The starting design is an 88-residue minibinder set against a type II secretion system protein GspE N-terminal domain-containing protein from an Omnitrophica bacterium. All structures here are computed, and every binding outcome is a prediction from a modelled interface, not a measurement.

Target sequence: MAARKLKVKLGEILIQIGSLNLEQLKEVLTLQQMSPSKLIGEILIEKGYLQKEDIDTALVIQQGYPYLNISHYKIEPKILRKFPLDLMVKFKFVPLDLVGDVLTIAVGSFSYKSVILKKLKHYKVRIFISTYKEIREVLENYYG

Starting design: MDERLAERIAEAVREELGDVDVEVELGELPEDDDDDFAPRPAIVRIDGEDVGAGLKPIVYDRDNPRLRVFVNLPPSMKRVLRLDVRAN

Co-folded model of the target and the binder:
Amino acid sequence: MAARKLKVKLGEILIQIGSLNLEQLKEVLTLQQMSPSKLIGEILIEKGYLQKEDIDTALVIQQGYPYLNISHYKIEPKILRKFPLDLMVKFKFVPLDLVGDVLTIAVGSFSYKSVILKKLKHYKVRIFISTYKEIREVLENYYG
Amino acid sequence: MDERLAERIAEAVREELGDVDVEVELGELPEDDDDDFAPRPAIVRIDGEDVGAGLKPIVYDRDNPRLRVFVNLPPSMKRVLRLDVRAN
């Protein structure tokens, strides 16, 4: 059984979530060898390959929160309509399903976790991590 | 007990995708997270390719506990599976 203390490398997660490709990762790893005092995330931002938000998302996944590409999941419109659009846009989340009082959401920014949980306090909330791009794509697809 | 759950998830994936090689490795919740909100992570290997998954309870009946499993299929398939399995 794999424990959550098993560490997947940050670069592998960034490729998994579509923020980086293999050639970009190879280049940045080479650059890091030449500047060992720099973190790989710092080099990635300096090269313009990704934003701090992408790094933050990958770090949350590295901590063991499951990633879900929400744009590849078909959300029932009746579930989406239970939540105000402005709430989802402001706090960067979408619901996946609701079974009884168990609400599953995909979250695109972990910086809003506490506010999201307070606003949804009457549910038993389960959180998957998606990229903000994926959250925005879903909302545009259903409401745009 | 986890071995039985992992096999039930693997069987559900095989039923959905056809005759593929499936292995499931269940993770643990973050130990320093007091948040009961994180789904349990898992790794699903489909024909040798590892994909991510998460499990959450959907029925709180002690006699028939059920888990919902979301599986990120390989990117070329552009699909997330939703599976419901018995927890015990």

An acidic binder loop lies along one side of the site. Its D35 forms a salt bridge with target K113, while F37 rests on target L117 and V125 and hydrogen-bonds, backbone to backbone, with target I127. Binder P39 sits against target P66, I127 and F128.

The binder's strands cover the adjoining surface. K56 and R68 both pair with target D97, I58 meets target V99, and F70 lies among target L68, Y73, L96 and F128. Binder K78, V80 and R82 run alongside target H72 and Y73. Each variant is compared with the template, the best design so far, and mutations always refer to the binder.

The first variant, V80->Y, is predicted to diminish binding sharply. In strand 5, valine fits against target L68, H72 and Y73 and makes a backbone hydrogen bond with H72. Tyrosine still reaches L68 and Y73 but loses H72 altogether, suggesting that the ring is too bulky to let the backbones meet.

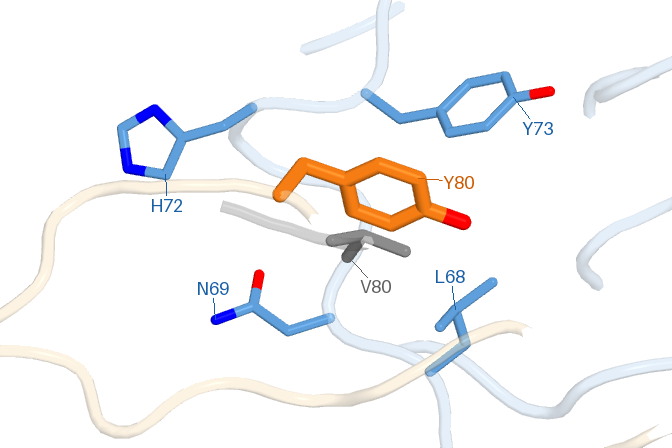
V80->Y beside target L68, N69, H72 and Y73, with the old side chain in gray, the new one in orange and target residues in blue. Only one of the repeated predictions is pictured each time, with dashes for its possible hydrogen bonds; some don't hold up in repeat predictions, and the text doesn't count them.

With D32->I, predicted affinity is essentially unchanged. This loop aspartate has no lasting contact with the target. Isoleucine finds target Y65, and binder P30 comes against target G64, but these additions at the rim seem to count for little.

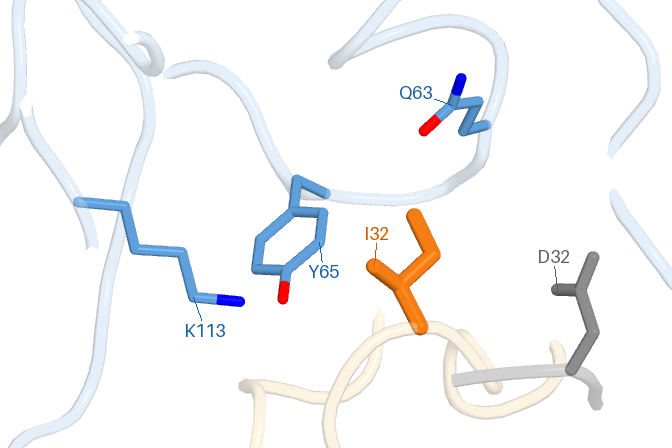
D32->I near target Q63, Y65 and K113, with the old binder overlaid on the new pose.

V80->H brings a large decrease in predicted affinity. Histidine hydrogen-bonds to the backbone of target H72 and touches Y73 and K74, but valine's backbone-to-backbone bond and its contact with target L68 are gone. A new salt bridge from binder R82 to target D97 does not make up the difference. Both rings tried here point to a site that prefers a compact side chain.

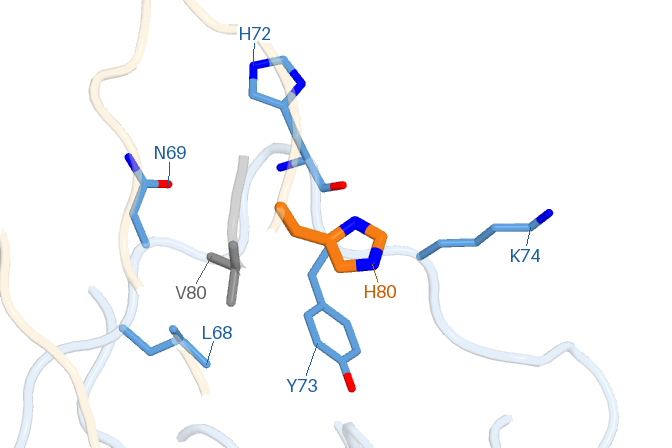
V80->H with target L68, N69, H72, Y73 and K74.

Further along strand 5, R82->F is predicted to diminish binding greatly. Arginine both lies against target Y73 and hydrogen-bonds to it. Phenylalanine cannot supply that bond, which may matter, but the variant's placement is too uncertain for its contacts to be read.

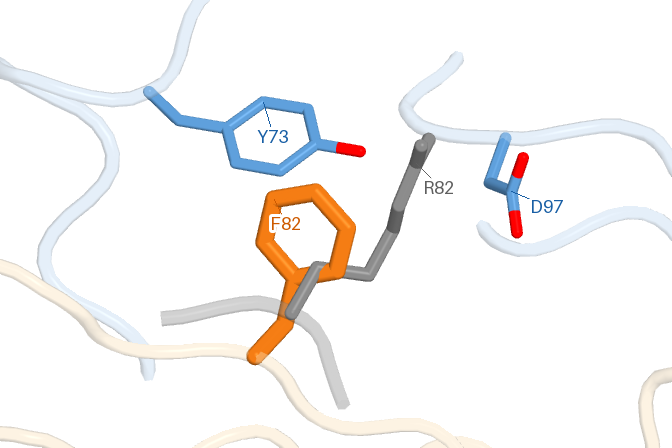
R82->F with target Y73 and D97.

Predicted affinity decreases with K78->N. The loop lysine rests against target H72; asparagine keeps that contact and adds a hydrogen bond, while binder F70 slips from target L96. The shorter side chain may suit the position less well, despite the extra bond.

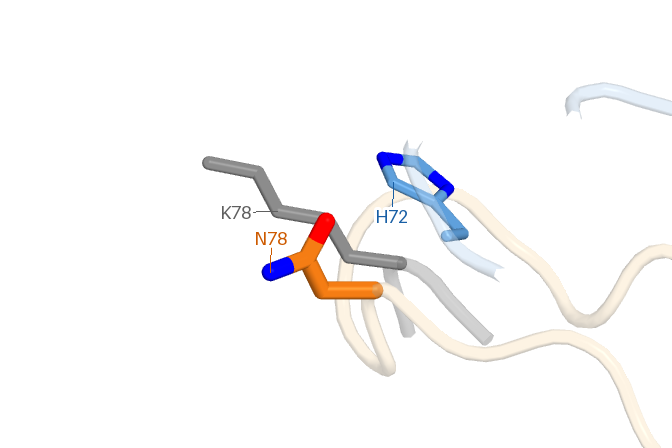
K78->N beside target H72.

At the same position, K78->I is predicted to diminish binding severely. Isoleucine still touches target H72, but binder V80 loses its side-chain contact and backbone bond to that residue, and F70 again leaves target L96. A branched, nonpolar side chain plausibly distorts the loop that leads into strand 5.

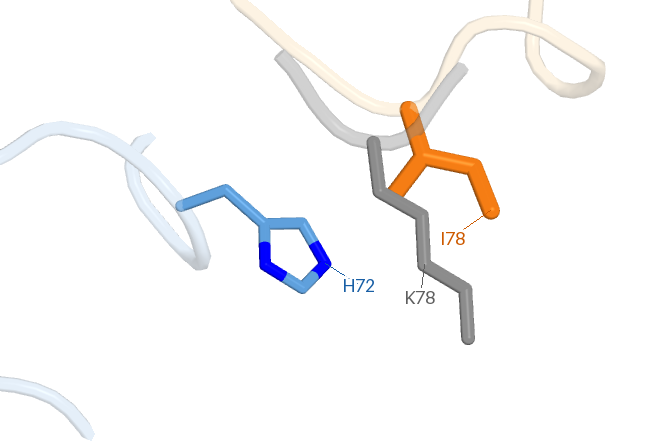
K78->I beside target H72.

Next door, R79->S causes a steep decrease in predicted affinity. Arginine only grazes target H72, and serine only grazes N69 and H72. The larger changes lie elsewhere: binder K78 loses target H72, V80 loses its backbone bond to H72, and F37 loses its own to target I127. The arginine may therefore support the binder's shape.

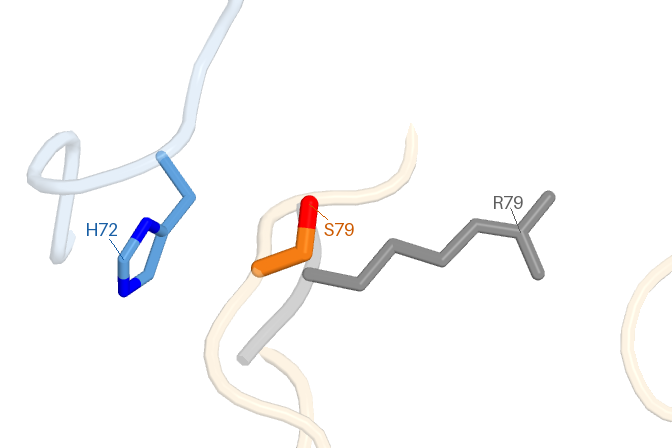
R79->S near target H72.

In strand 4, F70->E is predicted to diminish binding. Glutamate stays against target Y73 and F128, and hydrogen-bonds to Y73, but gives up phenylalanine's contacts with target L68 and L96. It also puts negative charge near target D97. Lost hydrophobic cover and repulsion probably outweigh the gains, which include binder P30 and D33 reaching target Y65.

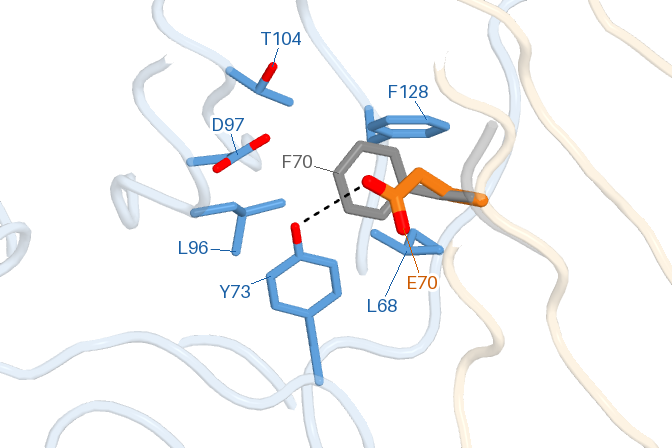
F70->E among target L68, Y73, L96, D97, T104 and F128.

Predicted affinity decreases heavily for R68->E. The salt bridge from this strand 4 arginine to target D97 gives way to two neighboring negative charges, and binder F70 loses target L96. Turning attraction into repulsion is the likely cause.

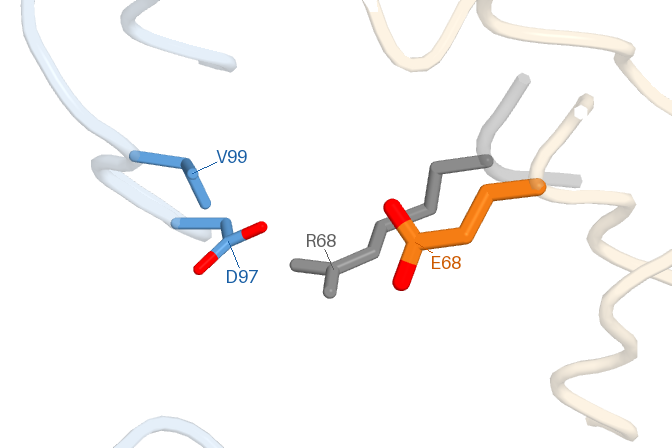
R68->E with target D97 and V99.

The variant R79->H is predicted to diminish binding, though less than serine does. Histidine, like arginine, only brushes target H72, yet binder V80 loses its contact and backbone bond with H72, and F70 loses target L96. Both replacements of R79 disturb that backbone bond, supporting an indirect role for the arginine.

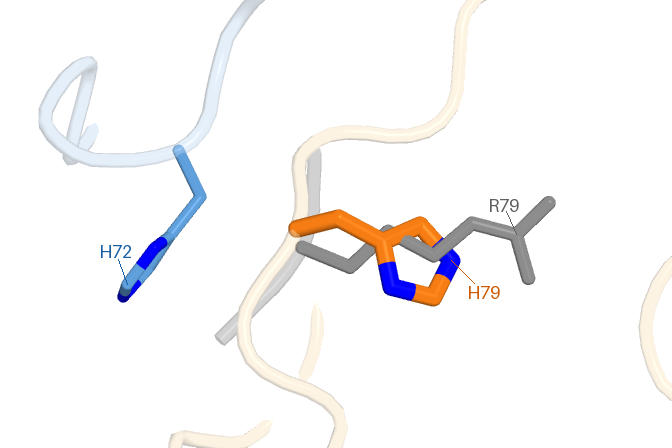
R79->H near target H72.

G27->Y leaves predicted affinity about where it was. The loop glycine makes no regular contact, whereas tyrosine reaches target R4. Binder L29 gains target G64 and Y65, and F37 gains target F110. F70 loses target L96 here too, so that loss alone cannot be taken to signal weaker predicted binding.

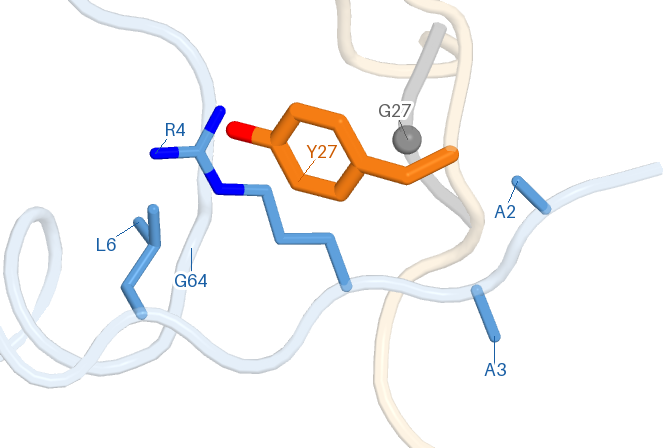
G27->Y with target A2, A3, R4, L6 and G64.

F37->D is predicted to have little effect on binding. Phenylalanine's contacts with target L117 and V125 disappear, but aspartate forms a salt bridge with target K113 and a hydrogen bond with Y65, and the backbone bond to target I127 survives. Polar gains appear to balance hydrophobic losses in a loop within reach of both kinds of surface.

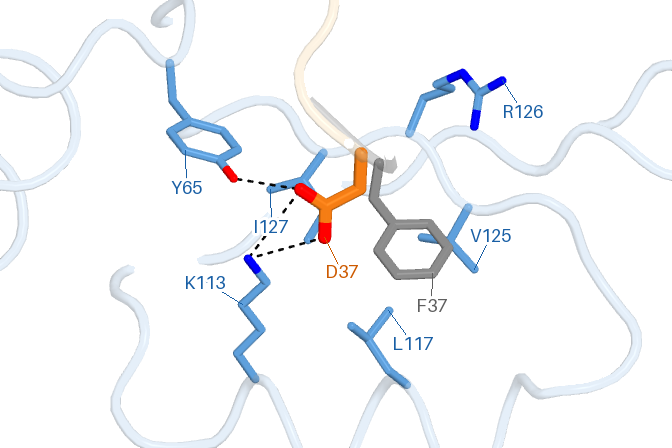
F37->D among target Y65, K113, L117, V125, R126 and I127.

Predicted affinity also holds level with E31->K. Neither side chain keeps contact with the target from this loop position, which probably explains why reversing the charge matters so little. Binder F70 merely trades target L96 for T104.

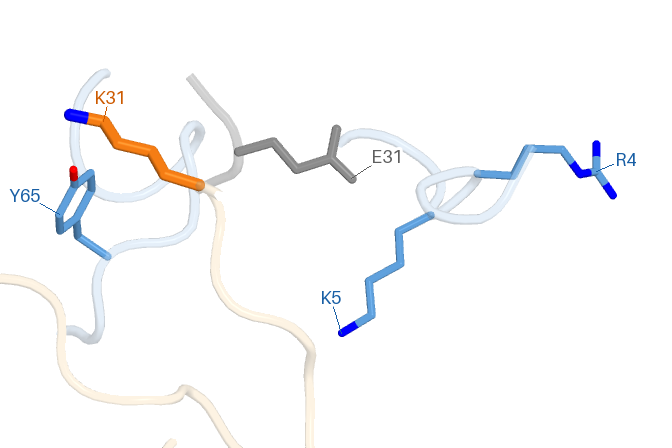
E31->K with target R4, K5 and Y65.

In strand 3, L55->F is predicted to boost binding, and this variant becomes the template. Leucine has no stable target contact, and phenylalanine only skims target F128. Around it, binder P41 gains target G64 and P66, and F37 exchanges its backbone bond with target I127 for one with R126, while A38 loses target Y65 and P39 loses I127. The ring may act by resettling this loop, but the contacts give no clear explanation.

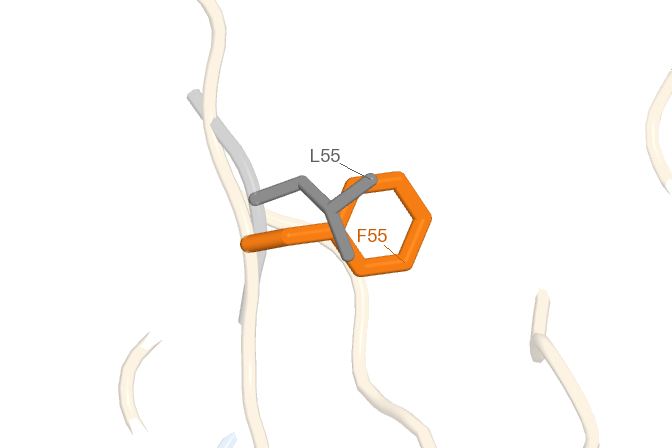
L55->F, with no target residue near enough to be drawn.

On this new template, K56->Y increases predicted affinity and is carried forward with F55. Lysine touches and hydrogen-bonds to target T104 and forms a salt bridge with D97. Tyrosine gives up the bridge, retains a bond to T104, and spreads over target V102, T104, R126 and F128. The binder also shifts, allowing D35 to pair with target K113 and D36 to bond to the backbone of target R126, while some other loop contacts lapse. A broad ring with a polar tip seems well matched to this partly hydrophobic face of the target's strands.

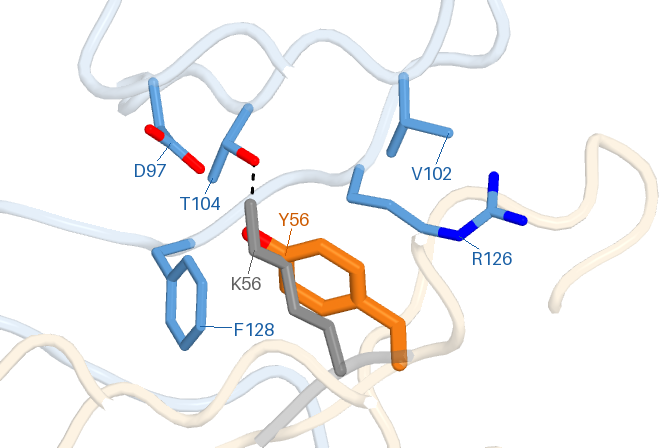
K56->Y against target D97, V102, T104, R126 and F128.

K78->Q makes no appreciable difference to predicted affinity. Glutamine lies against target H72 as lysine does, and the surrounding contacts hold. Set beside asparagine and isoleucine, which were tried on the earlier template, this suggests that a long, flexible, polar side chain matters more here than positive charge.

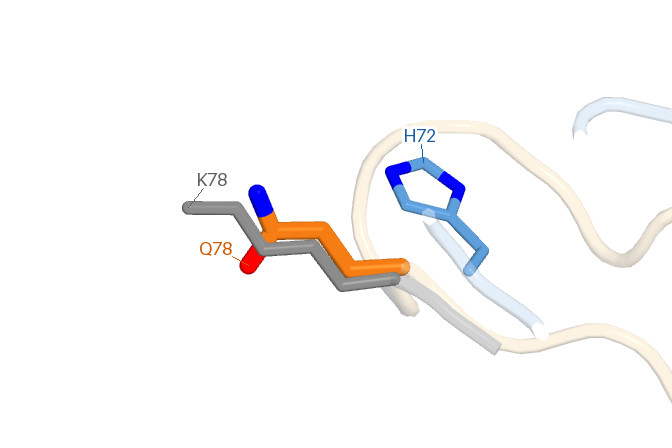
K78->Q beside target H72.

With G54->Q, predicted affinity decreases dramatically. This strand 3 glycine comes just within reach of target P66 and F128, and glutamine presses against both. Meanwhile binder P30 loses target G64 and Y65, and D35 loses its salt bridge to target K113. The added side chain probably acts as a wedge where the two proteins need to approach closely.

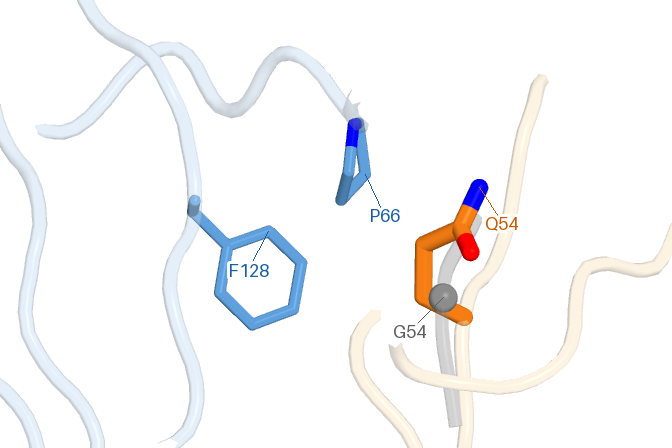
G54->Q against target P66 and F128.

The best design overall carries L55->F and K56->Y. Its predicted affinity is far higher than that of the starting design, and its interface is modelled with confidence.

Final design: MDERLAERIAEAVREELGDVDVEVELGELPEDDDDDFAPRPAIVRIDGEDVGAGFYPIVYDRDNPRLRVFVNLPPSMKRVLRLDVRAN

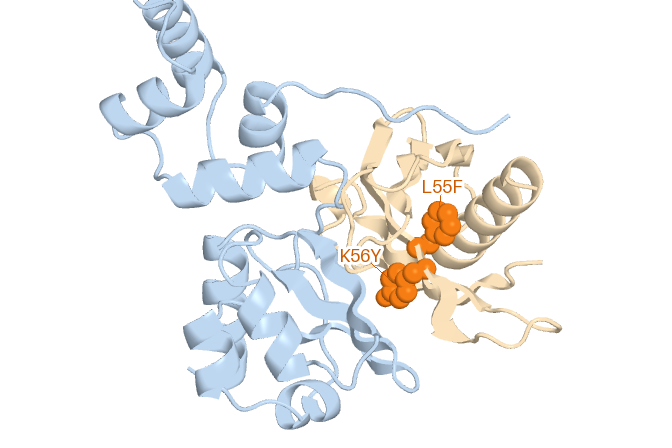
The whole final complex, with the target in pale blue, the binder in pale orange and the side chains that differ from the start as orange spheres.

For this target, the predictions favor aromatic cover around F128. Binder Y56 spans target V102, T104, R126 and F128 while hydrogen-bonding to T104, and F70 covers target L68, Y73 and F128. Beside them, phenylalanine is preferred to leucine at binder position 55, apparently for an indirect reason, and position 54 is best left as glycine.

The predictions also favor positive charge near target D97, supplied by binder R68 and R82. In the final design R82 additionally pairs with target E76 and hydrogen-bonds to Y73. Along target H72, they favor a compact valine at binder position 80 with its backbone bond intact, arginine at 79, and a long polar residue such as lysine or glutamine at 78.

The main things to avoid are acidic side chains facing target D97, rings at binder positions 80 and 82, added bulk at 54, and changes at 78 or 79 that unseat the neighboring strand. Binder loop positions 27, 31, 32 and 37 tolerate the mutations tried, but new contacts there bring no clear predicted gain.